Side-chain changes in a minibinder against a heme NO-binding domain

The target is a heme NO-binding domain-containing protein from the TACK group.

Target sequence: MTMEADVKVGFLYKIISAIYQAIYREIGDDAWEILWKSGEILFDCIKDEVPVSKDMKLEDAISNLSRYIRATHIVRDINYIIDREKRAIEYQISFLIPLRYERREEAGPIYIFSSLFVALMNYLGYTVCKDREPRITEDNTLIERWRFKSKS

Starting binder: MVEKLMDLFRQYIHVPEGDHERMRELFQQMKEVLRQMTPEEIQEFFKRAEELHEEIVEEFENEGDKEIARATIFAGYLMMRLRRVAKRLQ

Backbone model:
């Protein structure tokens, strides 16, 4: 991908941020729940393009979705670490642009990917919880850790 | 002040789905309390919030349902949001 593609992605982030800010102005801090639900909708929109099925192993499904997202070039990179013993997964999503302009609406657009992965895990038959406080690193990487278990 | 903020934190993470006005009101109150706290009180609050989060995660693993899972999600993101507010107050 060229520098031109990075500029186009930067503008796309601005559009998403503008829509989120408009929602935030209407309902304030609980706009976050709207973004959470948007990840479920996004998963429904793309699942025919991502090779996933309800019988698929978690590792394979996570890999396929990660590859799909990487191919769009909307993020710099996605990495993950699965700890089978603790039934935990850590996502590391590196963004192309600094997130400084979103300090009041800080969590909005970047958490769409988190909610998308949670939607995938629910689709595979897992329930999830957040294991610890998320972090955003100096190199603009969102780090989140989740625990999961099969639905009983 | 720490007890007051902990009480608001507990209320926020258990707000029923769809009650956006309540979430907004609680977060505004939390920001106001945080503004009045000393650095030592702020540190103590985050220590206790982390402990509460761990307790909820254990509850999820033992006998968790959708609402308990949601509470862990809120606790994690709420702590991150409140740390940013606290940082700006310094």
């Amino acid at each position: 991908m060229t520098m031109e593609a990075d500029v186009k992605v930067g503008f796309l982030y601005k559009i998403i941020s503008a829509i989120y800010q408009a929602i935030y102005r209407e309902i304030g801090d609980d706009a976050w729940e709207i973004l959470w639900k948007s990840g479920e909708i996004l998963f429904d929109c793309i699942k025919d393009e991502v090779p996933v099925s309800k019988d698929m192993k978690l590792e394979d499904a996570i890999s396929n979705l990660s590859r799909y997202i990487r191919a769009t070039h909307i993020v710099r990179d996605i990495n993950y670490i699965i700890d089978r013993e603790k039934r935990a997964i850590e996502y590391q999503i590196s963004f192309l642009i600094p997130l400084r302009y979103e300090r009041r609406e800080e969590a909005g657009p970047i958490y769409i990917f988190s909610s998308l992965f949670v939607a995938l895990m629910n689709y595979l038959g897992y329930t999830v919880c957040k294991d610890r406080e998320p972090r955003i690193t100096e190199d603009n990487t969102l780090i989140e850790r989740w625990r999961f278990k099969s639905k009983s | 002040m720490v007890e007051k903020l902990m009480d608001l934190f507990r209320q926020y993470i258990h707000v029923p789905e769809g009650d956006h006005e309540r979430m907004r009101e609680l977060f505004q109150q939390m920001k106001e309390v945080l503004r009045q706290m000393t650095p030592e009180e702020i540190q103590e609050f985050f220590k206790r919030a982390e402990e509460l989060h761990e307790e909820i995660v254990e509850e999820f693993e033992n006998e968790g349902d959708k609402e308990i899972a949601r509470a862990t999600i809120f606790a994690g993101y709420l702590m991150m949001r409140l740390r940013r507010v606290a940082k700006r107050l310094q």

All structures and outcomes here come from prediction, with no binding measured.

The first step makes three swaps in the binder, E21->Q, I73->Y and R88->Y, and is computed to be neutral. On helix 4, I73 lies against target W36 and W146. Tyrosine keeps both, reaches target C129 and hydrogen-bonds to the V128 backbone, while positions 21 and 88 contribute little before or after. Losses elsewhere, including the salt bridge from binder E17 to target K37, may offset the gain. The starting design remains the baseline.

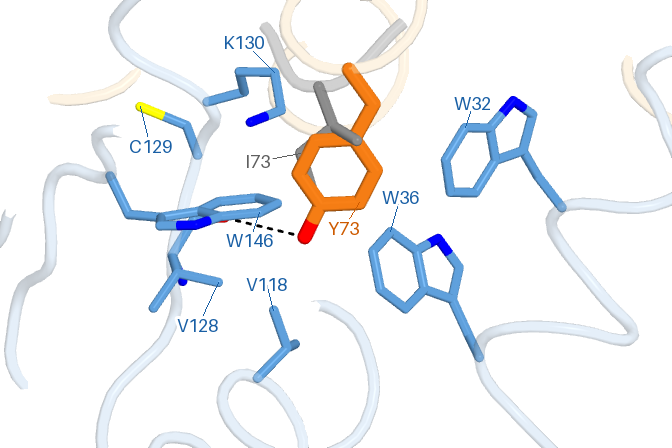
I73->Y near target W36, V128, C129 and W146, with the old side chain gray, the new one orange and target residues blue. Each close-up shows one of several predicted models, with close polar atoms joined by dashes; the text goes by what most predictions agree on, which may be fewer bonds.

Next, R70->N on helix 4 is also computed to be neutral. The arginine forms a salt bridge with target E33, whereas the shorter, uncharged asparagine finds no lasting partner. That bridge seems dispensable, though a new one between binder E61 and target R87 may compensate. The swap is not kept.

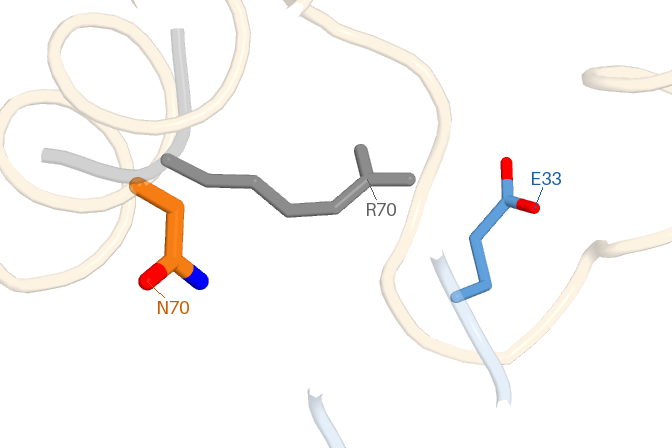
R70->N beside target E33.

On helix 2, R24->T is computed to be favorable. The binder gives up a salt bridge to target D30, and threonine only grazes target I27, G28 and D29. A shorter side chain may fit more easily here, and the distant bridge from binder E61 to target R87 appears again, but the contacts do not clearly explain the gain. T24 enters the baseline.

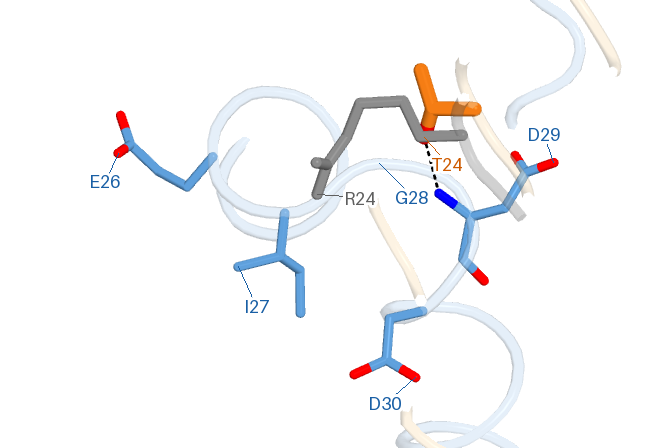
R24->T alongside target I27, G28, D29 and D30.

The combination of E17->H, F60->S and F74->K is computed to be unfavorable. On helix 3, F60 covers target strand residues T127, V128, C129 and K149 and makes a backbone hydrogen bond to K149; little of this survives with serine. Lysine at 74 loses the ring's contact with target W32 and only brushes E33, while loop residue 17 trades its bridge to target K37 for a hydrogen bond to E33. Lost aromatic packing is a likely cause, although the swaps cannot be separated. All three are dropped.

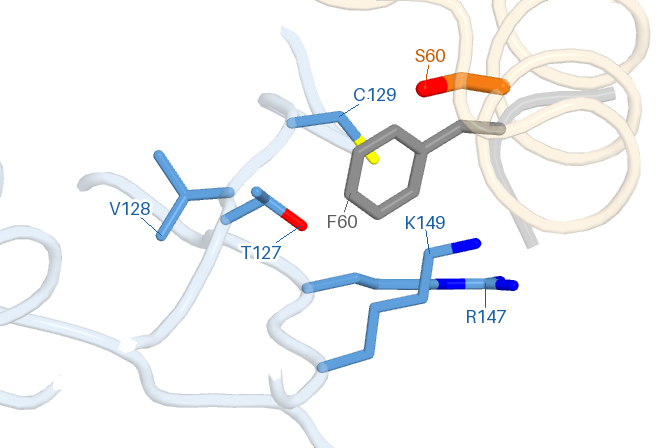
F60->S against target T127, V128, C129 and K149.

Three swaps on helix 4, F74->M, M79->V and M80->L, are together computed to be strongly unfavorable. Position 74 lets go of target W32 and E33. M80 spans target Y111, E133 and P134, with a backbone hydrogen bond to E133, but leucine retains only P134. Valine at 79 still meets target E133, though its branching close to the backbone generally suits helices poorly. Any of these could contribute, and the baseline stands.

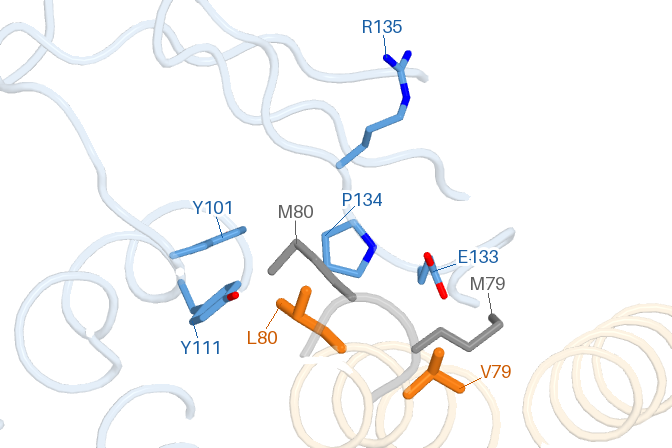
M80->L and M79->V near target Y111, E133 and P134.

With K31->L, M79->L and R83->Y, the result is computed to be strongly unfavorable. In the baseline, binder K31 skims target E105, M79 rests on target E133, and R83 pairs with that same glutamate. The variant cannot be placed reliably on the target, so its contacts are unknown. Removing positive charges that face acidic loops is a plausible cost, and the swaps are discarded.

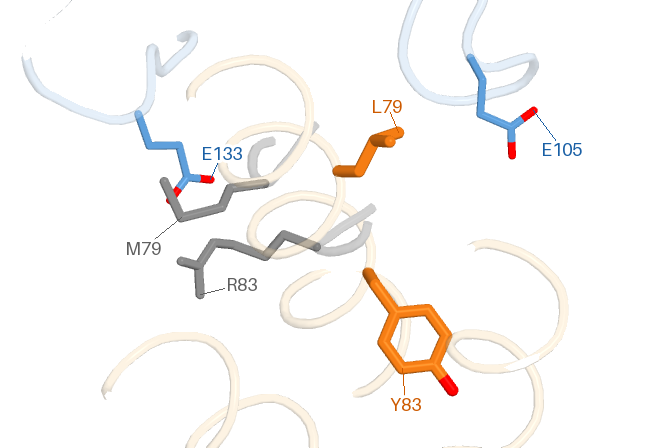
M79->L and R83->Y overlaid on the baseline pose, with target E105 and E133.

The next step combines F74->L, M79->V and R83->H, and is computed to be strongly unfavorable. Leucine hardly reaches target W32. Valine keeps contact with target E133, but histidine, shorter than arginine and mostly uncharged, loses the salt bridge to it, and the backbone hydrogen bond from binder M80 goes too. A weakened hold on this loop may matter, although the changes at 74 and 79 remain suspects. The baseline is unchanged.

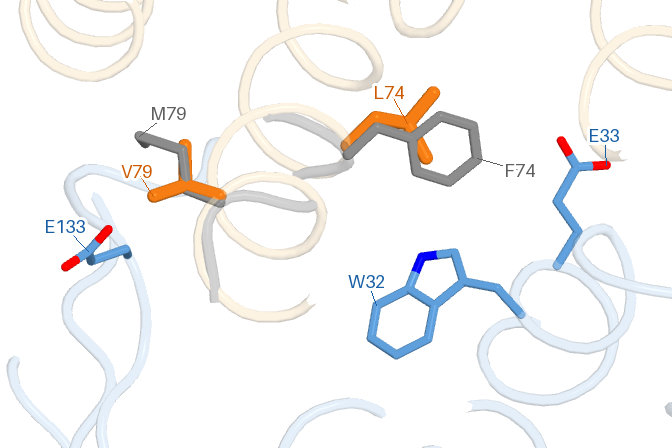
F74->L and M79->V with target W32, E33 and E133.

Made alone, F60->L is computed to be unfavorable. Leucine still touches target T127 and C129 but loses V128 and K149, including the backbone hydrogen bond, and binder M80 again loses its bond to target E133. Being hydrophobic is apparently not enough here: the broad ring seems better at covering these strands. F60 stays.

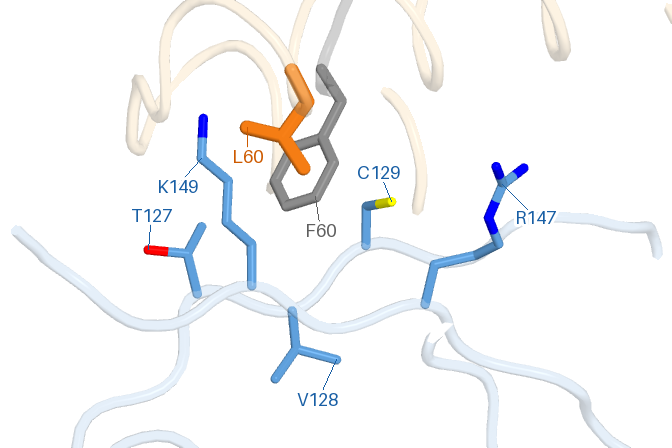
F60->L over target T127, V128, C129 and K149.

On helix 4, A69->G is computed to be favorable. Both residues make only glancing contact with target V128 and C129, and the differences lie elsewhere. Binder K31 gains a salt bridge to target E105, and binder T24 and R81 hydrogen-bond to the backbones of target I27 and E105, respectively, while a few other contacts lapse. Glycine usually costs helix stability, but removing the methyl group may let the binder settle differently. G69 is carried forward.

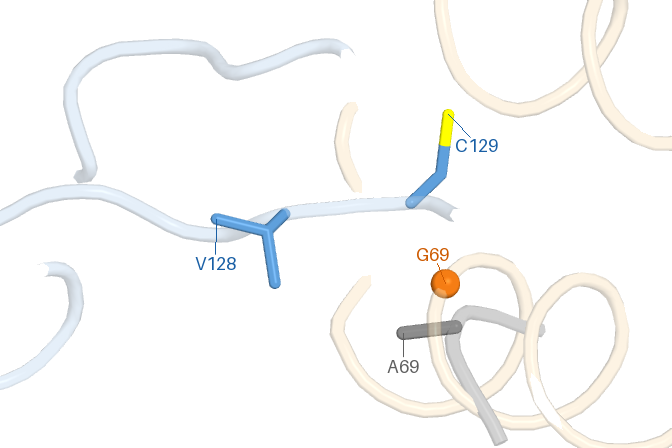
A69->G facing target V128 and C129.

Together, E63->A, M80->Q and R84->Y are computed to be neutral. Loop position 63 stays at the fringe of target K149. Glutamine at 80 preserves the contact with target P134 and the backbone bond to E133, and hydrogen-bonds to Y111, suggesting that an unbranched polar side chain can stand in for methionine. Tyrosine at 84 leans on target R104 and E105 but gives up arginine's hydrogen bonds to that loop's backbone. None is adopted.

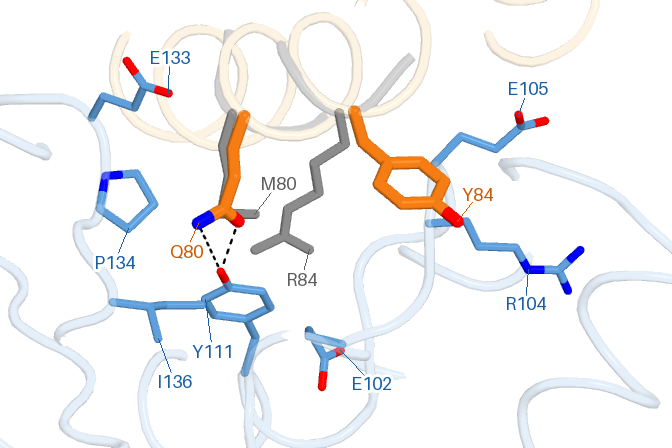
R84->Y and M80->Q among target R104, E105, Y111 and P134.

The step that brings in E61->M, F74->Y and M79->Q is computed to be favorable. On helix 3, methionine replaces glutamate's salt bridges to target R87 and R147 with packing against those arginines. Binder E58 now pairs with target R147, and binder G64 takes over the backbone bond to target K149. Glutamine at 79 stays against target E133, and binder E50 no longer holds its like charge near that glutamate. Position 74 has no persistent contact in this background with either ring. The gain may come from this rearrangement, but no single swap can claim it. All three join the baseline.

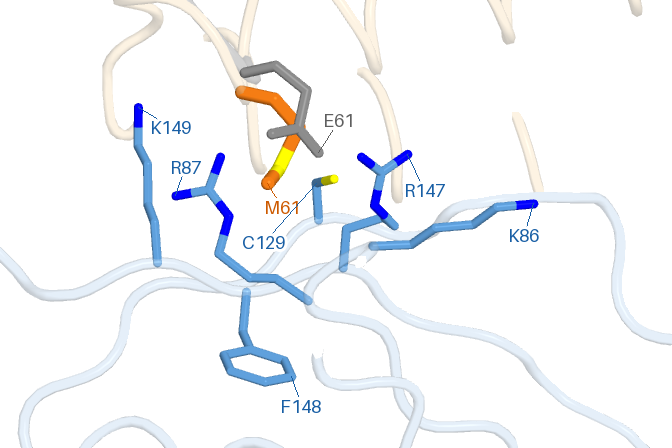
E61->M near target R87, R147 and K149.

In the loop after helix 3, G64->M is computed to be strongly unfavorable. Glycine makes a backbone hydrogen bond to target K149, and with methionine the prediction yields no trustworthy arrangement of the complex. The loop may need backbone angles that favor glycine, or may lack room for a side chain. G64 is retained.

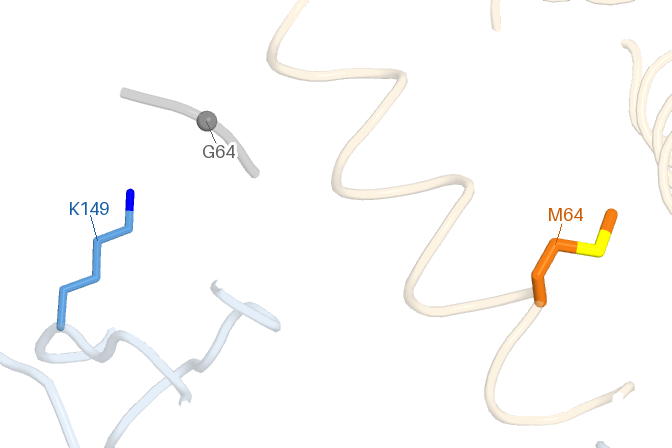
G64->M superimposed on the baseline pose beside target K149.

Back on helix 2, M23->N is computed to be neutral. Both side chains merely brush target D29. Binder H20 loses a hydrogen bond to target D30 while binder R84 gains one to the backbone of target E102, perhaps an even trade. The baseline keeps methionine.

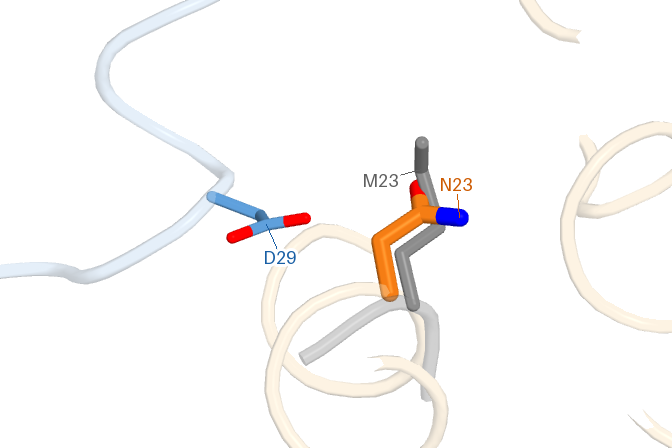
M23->N next to target D29.

At the same position, M23->L is likewise computed to be neutral and is set aside. Leucine skims target E33 as well as D29 without engaging either. Since polar and hydrophobic replacements fare alike, this position appears peripheral.

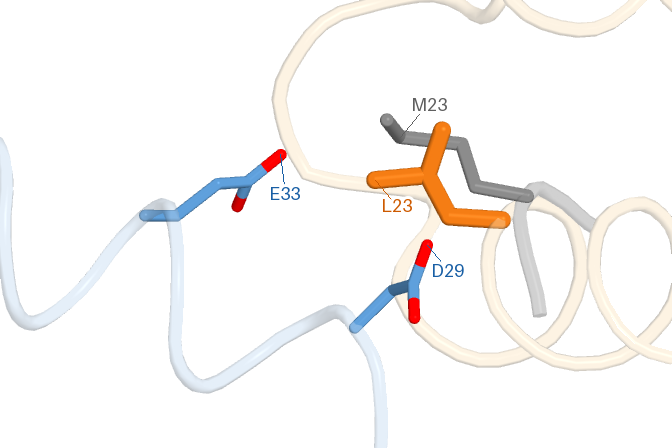
M23->L with target D29 and E33.

For K87->R, near the end of helix 4, the effect is computed to be neutral. Lysine has no regular partner, and arginine, carrying the same charge, only just reaches target E102. That seems too little to matter, so K87 remains.

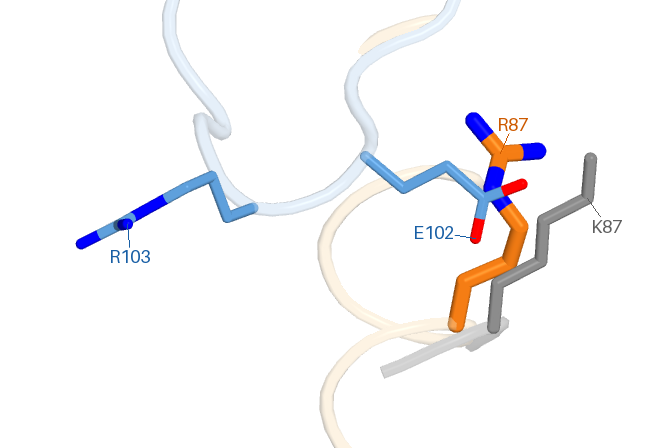
K87->R near target E102 and R103.

A step with E58->M, G76->L and R88->D is computed to be strongly unfavorable. Methionine at 58 forfeits the salt bridge to target R147. By now binder R88 pairs with target E105 and hydrogen-bonds to the R103 backbone; aspartate loses both and brings negative charge toward that glutamate. Leucine at 76 presses on target K130, R132 and E133, which glycine only grazed, so it may wedge helix 4 out of position. The three effects cannot be disentangled, and none of the swaps is kept.

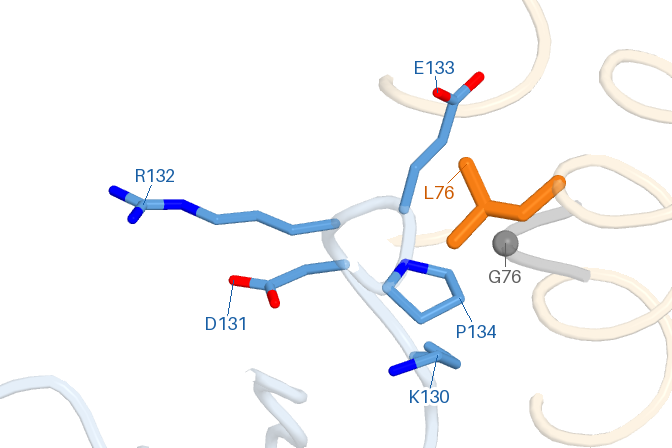
G76->L against target K130, R132, E133 and P134.

The best design overall carries R24->T, E61->M, A69->G, F74->Y and M79->Q, and is computed to be far more favorable than the start, with a confidently predicted interface.

Final binder: MVEKLMDLFRQYIHVPEGDHERMTELFQQMKEVLRQMTPEEIQEFFKRAEELHEEIVEEFMNEGDKEIGRATIYAGYLQMRLRRVAKRLQ

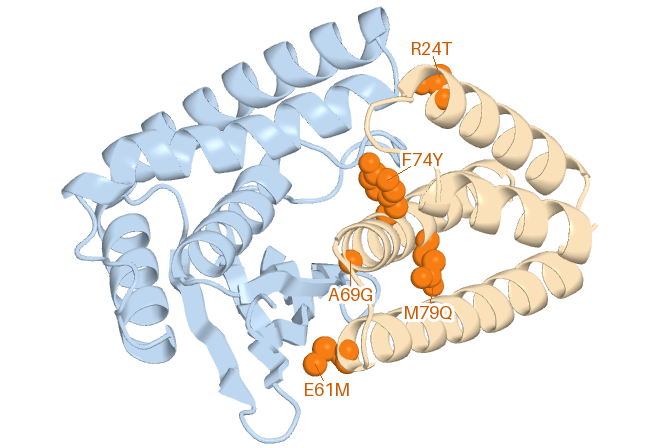
The whole final complex, with the target pale blue, the binder pale orange and side chains that differ from the start as orange spheres.

The predictions favor a binder that covers the target's strands with helix 3 and lays helix 4 between its aromatic residues and acidic loops. Binder position 60 does best with phenylalanine spread over target T127 to C129 and K149, and leucine falls short. Binder I73 sits on target W36 and W146, where tyrosine also appears tolerated. Binder Y77 nestles among target W32, W36 and Y111 and hydrogen-bonds to S114 and E144, while binder H53 and T72 hold the backbone of target K130, though these three were never varied. Glycine is preferred to methionine at binder position 64 and to alanine at 69, and 76 probably needs to stay small too.

Around this core, on the weaker evidence of combined swaps, the predictions favor complementary charges: binder E58 against target R147, binder R83 against target E133, and binder K31 and R88 against target E105. They also lean toward methionine at 61, an aromatic ring at 74, and unbranched methionine or glutamine at 79 and 80. Not every salt bridge is worth keeping, since threonine outdoes arginine at 24 and the arginine at 70 is replaceable, and positions 23 and 87 offer little to gain. What they warn against is shrinking the ring at 60, adding bulk at the closely approaching glycines, and removing or reversing the positive charges that face the target's acidic loops.